Researcher: Which surface does this minibinder cover on its target, a putative ATP-dependent zinc protease domain-containing protein from Legionella?

The target sequence is: MSLRSFLIVVSSLFLGCSMAANQKIIYGYVEKATLVDKNMILSAKLDTGAKSASLSAVDIHEIEEDGKAYLRFKVPGKEGEVEFTCEYVGKVKIKVRAGEHLSLQHHVEPIKRPVVKIDIKIGDKIRTIPVNLTNRKRFNYPLLLGRDAIIAFDGLIDPQHAFLIKTEKVEKK

The starting binder is: ENEDGFGEEQIDENGRIYYYEYLSPDEMDALYQTPEEREIEREYIAFLEELHDAGIEPDDPEAWRMFEERRRAAQ

Predicted structure:
Amino acid sequence: MSLRSFLIVVSSLFLGCSMAANQKIIYGYVEKATLVDKNMILSAKLDTGAKSASLSAVDIHEIEEDGKAYLRFKVPGKEGEVEFTCEYVGKVKIKVRAGEHLSLQHHVEPIKRPVVKIDIKIGDKIRTIPVNLTNRKRFNYPLLLGRDAIIAFDGLIDPQHAFLIKTEKVEKK
Amino acid sequence: ENEDGFGEEQIDENGRIYYYEYLSPDEMDALYQTPEEREIEREYIAFLEELHDAGIEPDDPEAWRMFEERRRAAQ
Repeated sequence: MSLRSFLIVVSSLFLGCSMAANQKIIYGYVEKATLVDKNMILSAKLDTGAKSASLSAVDIHEIEEDGKAYLRFKVPGKEGEVEFTCEYVGKVKIKVRAGEHLSLQHHVEPIKRPVVKIDIKIGDKIRTIPVNLTNRKRFNYPLLLGRDAIIAFDGLIDPQHAFLIKTEKVEKK
Repeated sequence: ENEDGFGEEQIDENGRIYYYEYLSPDEMDALYQTPEEREIEREYIAFLEELHDAGIEPDDPEAWRMFEERRRAAQ
């Protein structure tokens, strides 16, 4: 038996320990999320069943500035609507699975949702998240964060708890 | 054509990115909820936030029982 064989085994164990040190954050299935540009706090569903994120928006229109496309829109909140202008990056086309068709007379949903990039803060972490825009009045949450956003936040979801992330408790507006 | 590029980013004729996605399970469930069922869920989430702000962290079965007791007492 040689010292070289011993050193190889020790080195392999050290590398394994380094790989196991991933920095994941455990989030509740709902968290407080801040739209950073206007310091607007919303409840966000962290939904591993969705791929993309969705933000409640009304009065959406396109503008151009310096040759780039932007969307201007209002986000409904508890204390009124807040206006945002964000980079327009694309569209998502929403489909309903066969056998899940809904009466169109009861639900006039957009065939397409535009997508913007927006800065979202959860706890101490800020990420630029692509979100599709739609009027979410009929849905349960003003903001939905799917798998892409959860990955961007380095998140794991605890389905048993909501609001695991501590925020500032004593500040008054 | 159907199913083609589902979930994968594509480029439209204007150079913008697009892709296809189903309604999320949460959005599908909301479309079948009554207004009362949606309001109950929103009230429950607000109740959990209130408990959290007060430093109380019951598990879901306990939190739901506490919520239901408050609701019955208010009605």

Modeller: It covers a lysine-rich strand and nearby loops. The binder's second strand pairs with target Lys91 to Lys95, its first helix meets target Arg113, Arg136 and Phe139, and its second helix reaches from target Asn140 to Phe163. All structures and binding effects here are computed, not measured. Each trial alters the parent sequence, meaning the best binder so far.

Researcher: What comes of glycine 7 to asparagine, glutamate 21 to glutamine, leucine 23 to alanine and glutamate 27 to glycine?

Modeller: Gly7 grazes target Lys51, Glu21 hydrogen-bonds to target Ser52 and the paired strand, Leu23 rests against target Ile94 and Val96, and Glu27 forms salt bridges with target Arg113 and Arg136. Predicted affinity falls sharply. No reliable pose emerges. Lost charge pairing and packing could both contribute, but no single substitution can be blamed.

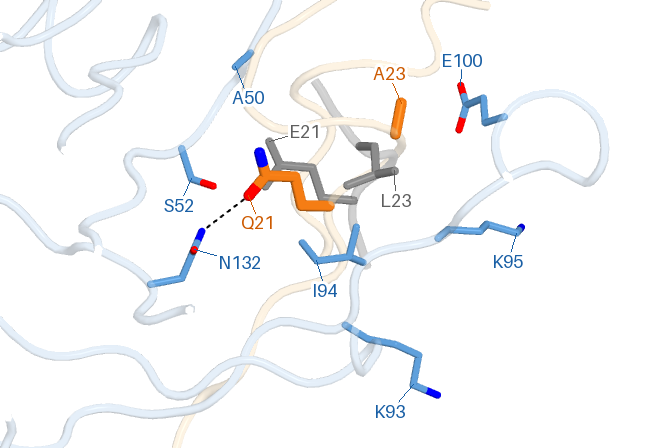
Glutamate 21 to glutamine and leucine 23 to alanine, old side chains gray and new orange, with target residues including Ser52 and Ile94 in blue. Here and below, any dashes link polar atoms that lie close in one sampled model; a bond that most other predictions lack is treated as absent in the text.

Researcher: And aspartate 60 to threonine?

Modeller: Asp60, in a loop, lies against target Gln160. Predicted affinity is about the same. Threonine adds hydrogen bonds to that residue's backbone, with no evident benefit.

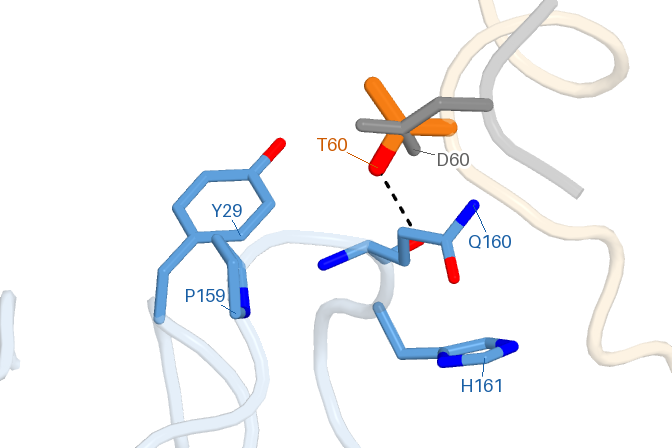
Aspartate 60 to threonine, beside target Tyr29 and Gln160.

Researcher: What about methionine 28 to glutamate?

Modeller: Met28, on the first helix, touches target Glu100. Predicted affinity holds steady. Glutamate pairs with target Arg97, perhaps only replacing what methionine contributes.

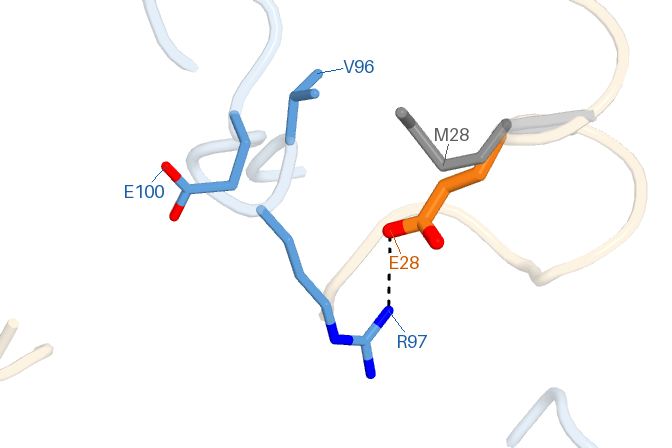
Methionine 28 to glutamate, with target Arg97 and Glu100.

Researcher: Tyrosine 44 to phenylalanine with glutamate 57 to leucine?

Modeller: Tyr44, on the second helix, brushes target Tyr29, and loop residue Glu57 pairs with target Lys166. The variant is predicted to bind about as tightly. Phe44 keeps the light contact, while Leu57 exchanges the salt bridge for packing against target His161 and Leu164, possibly an even trade.

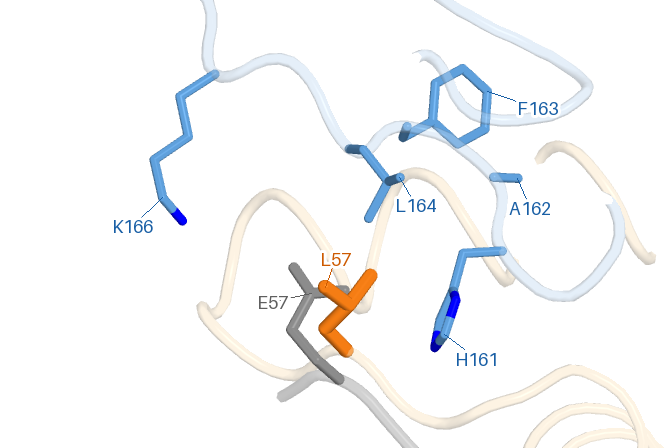
Glutamate 57 to leucine, near target His161, Leu164 and Lys166.

Researcher: How about glutamate 27 to leucine, glutamate 41 to lysine, glutamate 49 to aspartate and aspartate 53 to leucine?

Modeller: Glu27 bridges the two target arginines. On the second helix, Glu41 hydrogen-bonds to target Asn140 and Tyr141, while Glu49 and Asp53 pair with target Lys32. This design is predicted to bind more weakly. Its placement is uncertain, but removing acids that face a basic surface is a plausible cause.

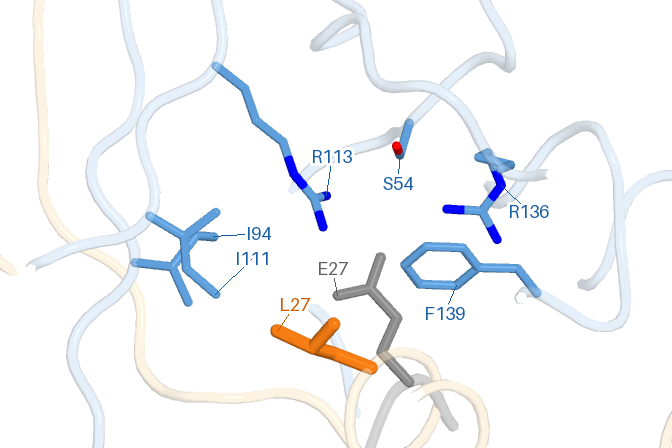
Glutamate 27 to leucine, with target Arg113, Arg136 and Phe139.

Researcher: Glycine 7 to serine?

Modeller: This loop glycine only skims target Lys51. Predicted affinity is essentially unchanged. Serine finds no lasting partner, suggesting a peripheral position. The starting binder remains the parent sequence.

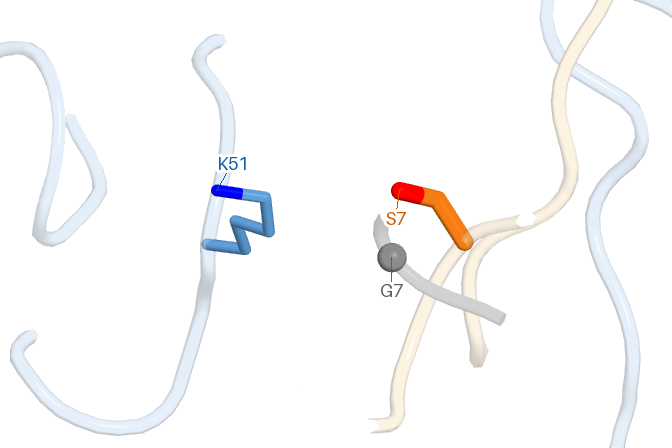
Glycine 7 to serine, near target Lys51.

Researcher: What happens with aspartate 26 to glutamate and leucine 48 to alanine?

Modeller: Asp26, on the first helix, pairs with target Lys45 and touches Tyr141. Leu48, on the second, contacts target Ala162 and Phe163. Predicted affinity rises, and both substitutions enter the parent sequence. Glu26 pairs with target Arg136, hydrogen-bonds to target Asp47 and Asn140, and lies against target Tyr141 and Leu144. Ala48 retains only the phenylalanine contact. Glutamate's longer reach may help, though the two effects are not separated.

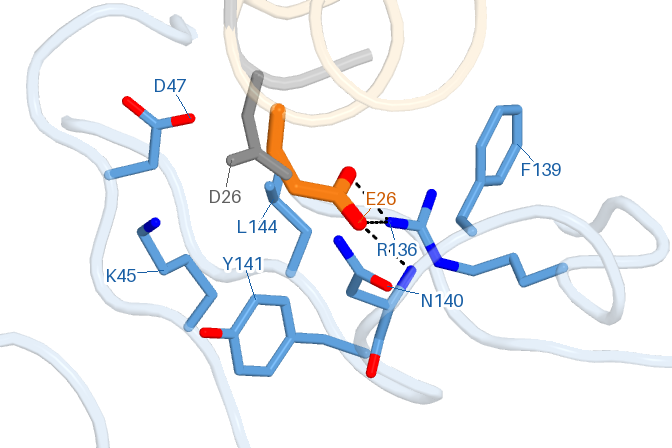
Aspartate 26 to glutamate, among target Lys45, Arg136 and Tyr141.

Researcher: And methionine 28 to glutamate in this parent sequence?

Modeller: Here Met28 has no consistent target contact. Predicted affinity again stays level. The salt bridge to target Arg97 appears, perhaps barely repaying the cost of taking both charges from water.

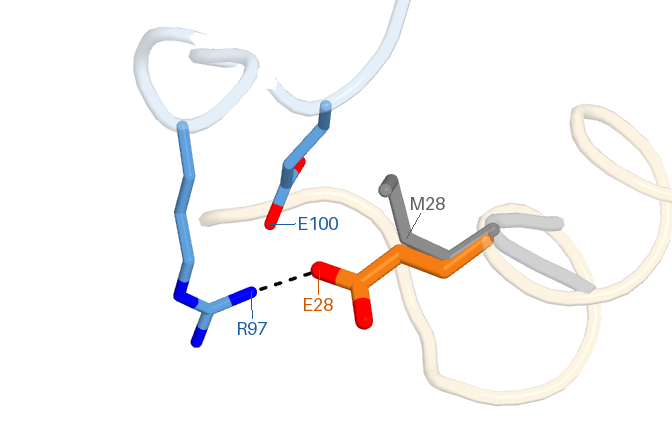
Methionine 28 to glutamate, beside target Arg97 and Glu100.

Researcher: Serine 24 to alanine?

Modeller: Ser24, in the loop before the first helix, sits against target Leu144. Predicted affinity is higher, so alanine is kept. It only grazes target Asp47, Ala50 and Leu144, but binder Pro25 gains packing against target Asp47, and binder Glu27 against target Arg136. Removing the hydroxyl may let these neighbours settle closer.

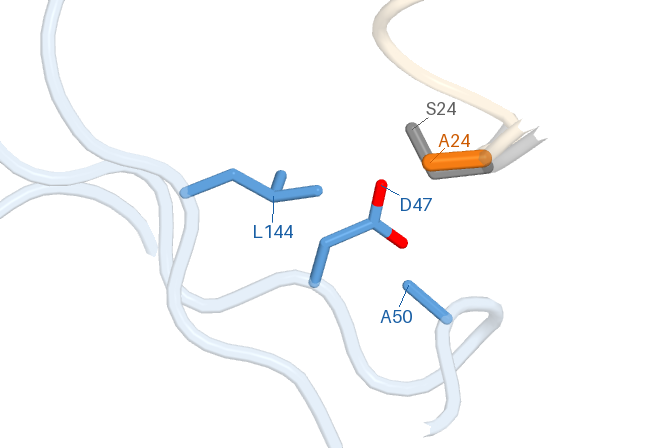
Serine 24 to alanine, with target Asp47, Ala50 and Leu144.

Researcher: What of isoleucine 17 to valine plus alanine 30 to serine?

Modeller: Ile17 pairs backbone to backbone with target Lys91, and Ala30, on the first helix, touches target Phe139. Predicted affinity hardly moves, and neither is kept. Both contacts persist, and Ser30 adds a hydrogen bond to the backbone of target Asn140, which may merely replace one with water.

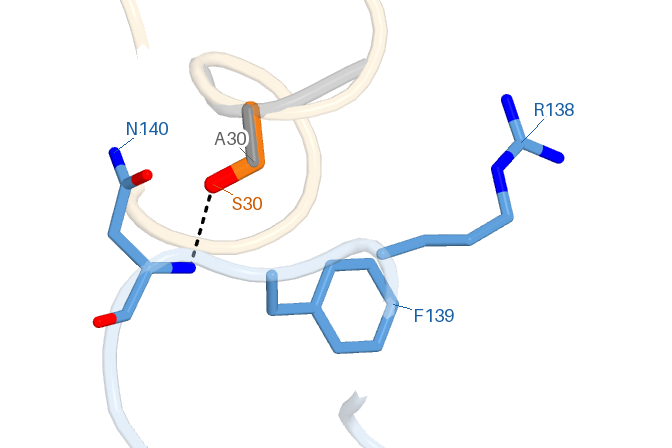
Alanine 30 to serine, near target Phe139 and Asn140.

Researcher: Glutamate 27 to arginine?

Modeller: Glu27 still pairs with target Arg113 and Arg136 and leans on target Phe139. The variant is predicted to bind far more weakly. No dependable pose remains, probably because a positive side chain now faces two positive partners. This fits the earlier losses involving glycine and leucine here.

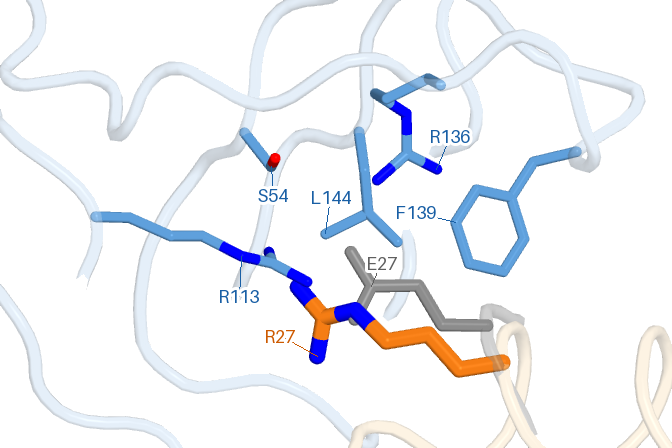
Glutamate 27 to arginine, with target Arg113 and Arg136.

Researcher: How do methionine 28 to aspartate and aspartate 60 to lysine fare?

Modeller: Met28 touches target Glu100, and Asp60 now hydrogen-bonds to target Tyr29 and Gln160. Predicted affinity is lower. Asp28 has no stable partner, and Lys60 scarcely reaches either of its neighbours. Losses at either position could be responsible.

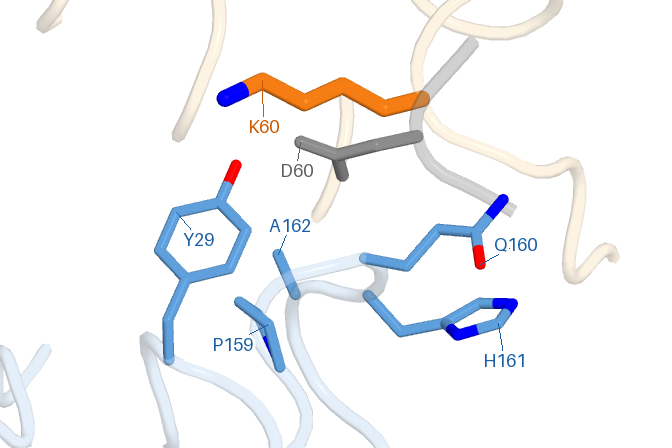
Aspartate 60 to lysine, beside target Tyr29 and Gln160.

Researcher: Histidine 52 to leucine?

Modeller: His52, on the second helix, hydrogen-bonds to the target backbone at Phe163 and Ile165, and nestles against target Phe163, Leu164 and Lys166. Predicted affinity falls. Leucine keeps contact with target Phe163 and Lys166 but loses the hydrogen bonds. A bulky nonpolar group may suit this stretch of polar backbone poorly.

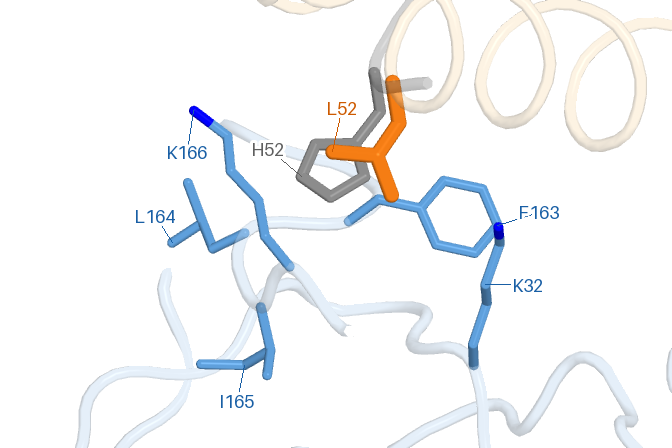
Histidine 52 to leucine, with target Phe163 through Lys166.

Researcher: What about isoleucine 17 to valine, tyrosine 19 to arginine, methionine 28 to glutamate and tyrosine 32 to arginine?

Modeller: Ile17 and Tyr19 pair with the target strand, Tyr19 also touching target Val92. On the first helix, Met28 meets target Glu100, and Tyr32 meets target His101 and Leu104. The combination is predicted to bind more tightly, and all four carry forward. Val17 and Arg19 preserve the strand contacts, Glu28 pairs with target Arg97, and Arg32 brushes target Glu100. Arg32 might ease repulsion between that target acid and nearby binder Glu28, but the contacts do not clearly explain the gain.

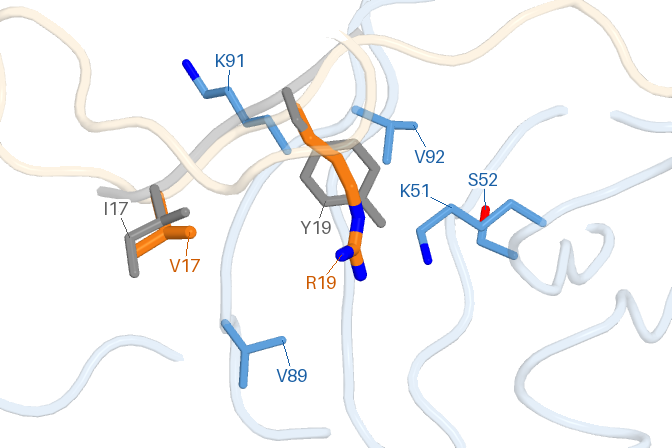
Tyrosine 19 to arginine and isoleucine 17 to valine, along target Lys91 and Val92.

Researcher: And histidine 52 to serine with aspartate 59 to proline?

Modeller: His52 holds the target backbone as before, and loop residue Asp59 touches target His161. Predicted affinity rises, and both join the parent sequence. Ser52 contacts only target Phe163, and Pro59 has no regular partner. Elsewhere, binder Arg38 gains a hydrogen bond to target Arg138, and binder Tyr44 settles against target Tyr29 and Ala162. Serine, like leucine, loses histidine's hydrogen bonds, so those appear dispensable here. Its small size or a proline-stiffened loop may help the helix reseat.

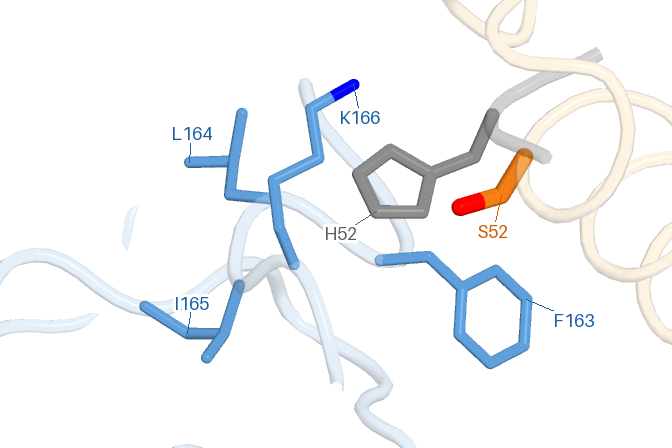
Histidine 52 to serine, near target Phe163 through Lys166.

Researcher: Which design is best overall?

Modeller: That one, which is predicted to bind far more tightly than the start. It carries Val17, Arg19, Ala24, Glu26, Glu28, Arg32, Ala48, Ser52 and Pro59.

Its sequence is: ENEDGFGEEQIDENGRVYRYEYLAPEEEDALRQTPEEREIEREYIAFAEELSDAGIEPPDPEAWRMFEERRRAAQ

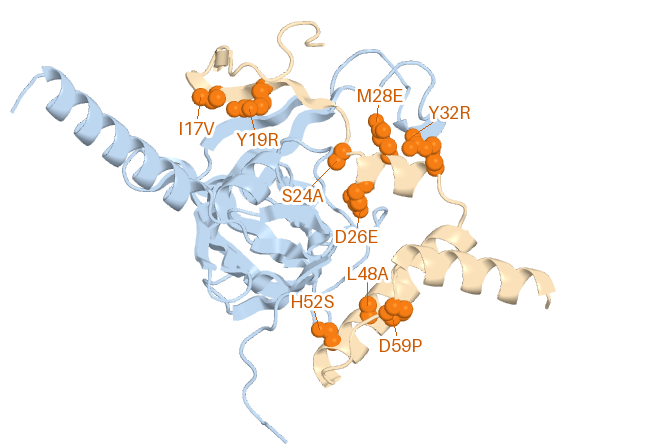
The final complex, with the target pale blue, the binder pale orange and substituted side chains as orange spheres.

Researcher: What does this target want from a binder?

Modeller: The predictions favor a binder strand whose positions 17, 19 and 21 pair with the target backbone from Lys91 to Lys95, followed by an acidic helix. Binder Glu27, facing target Arg113 and Arg136, has the clearest support, alongside a small nonpolar residue at 24. Glutamate at 26 and a small polar residue at 52 are also favored, though each is tested only in combination. Binder Ala30 and Leu31 cover target Phe139, while second-helix acids at 41, 49 and 53 meet target Asn140, Lys78 and Lys32.

The predictions argue against reversing the charge at binder position 27, stripping several interface acids together, placing leucine at 52, or combining aspartate at 28 with lysine at 60. An extra salt bridge or hydrogen bond alone often leaves predicted affinity where it is.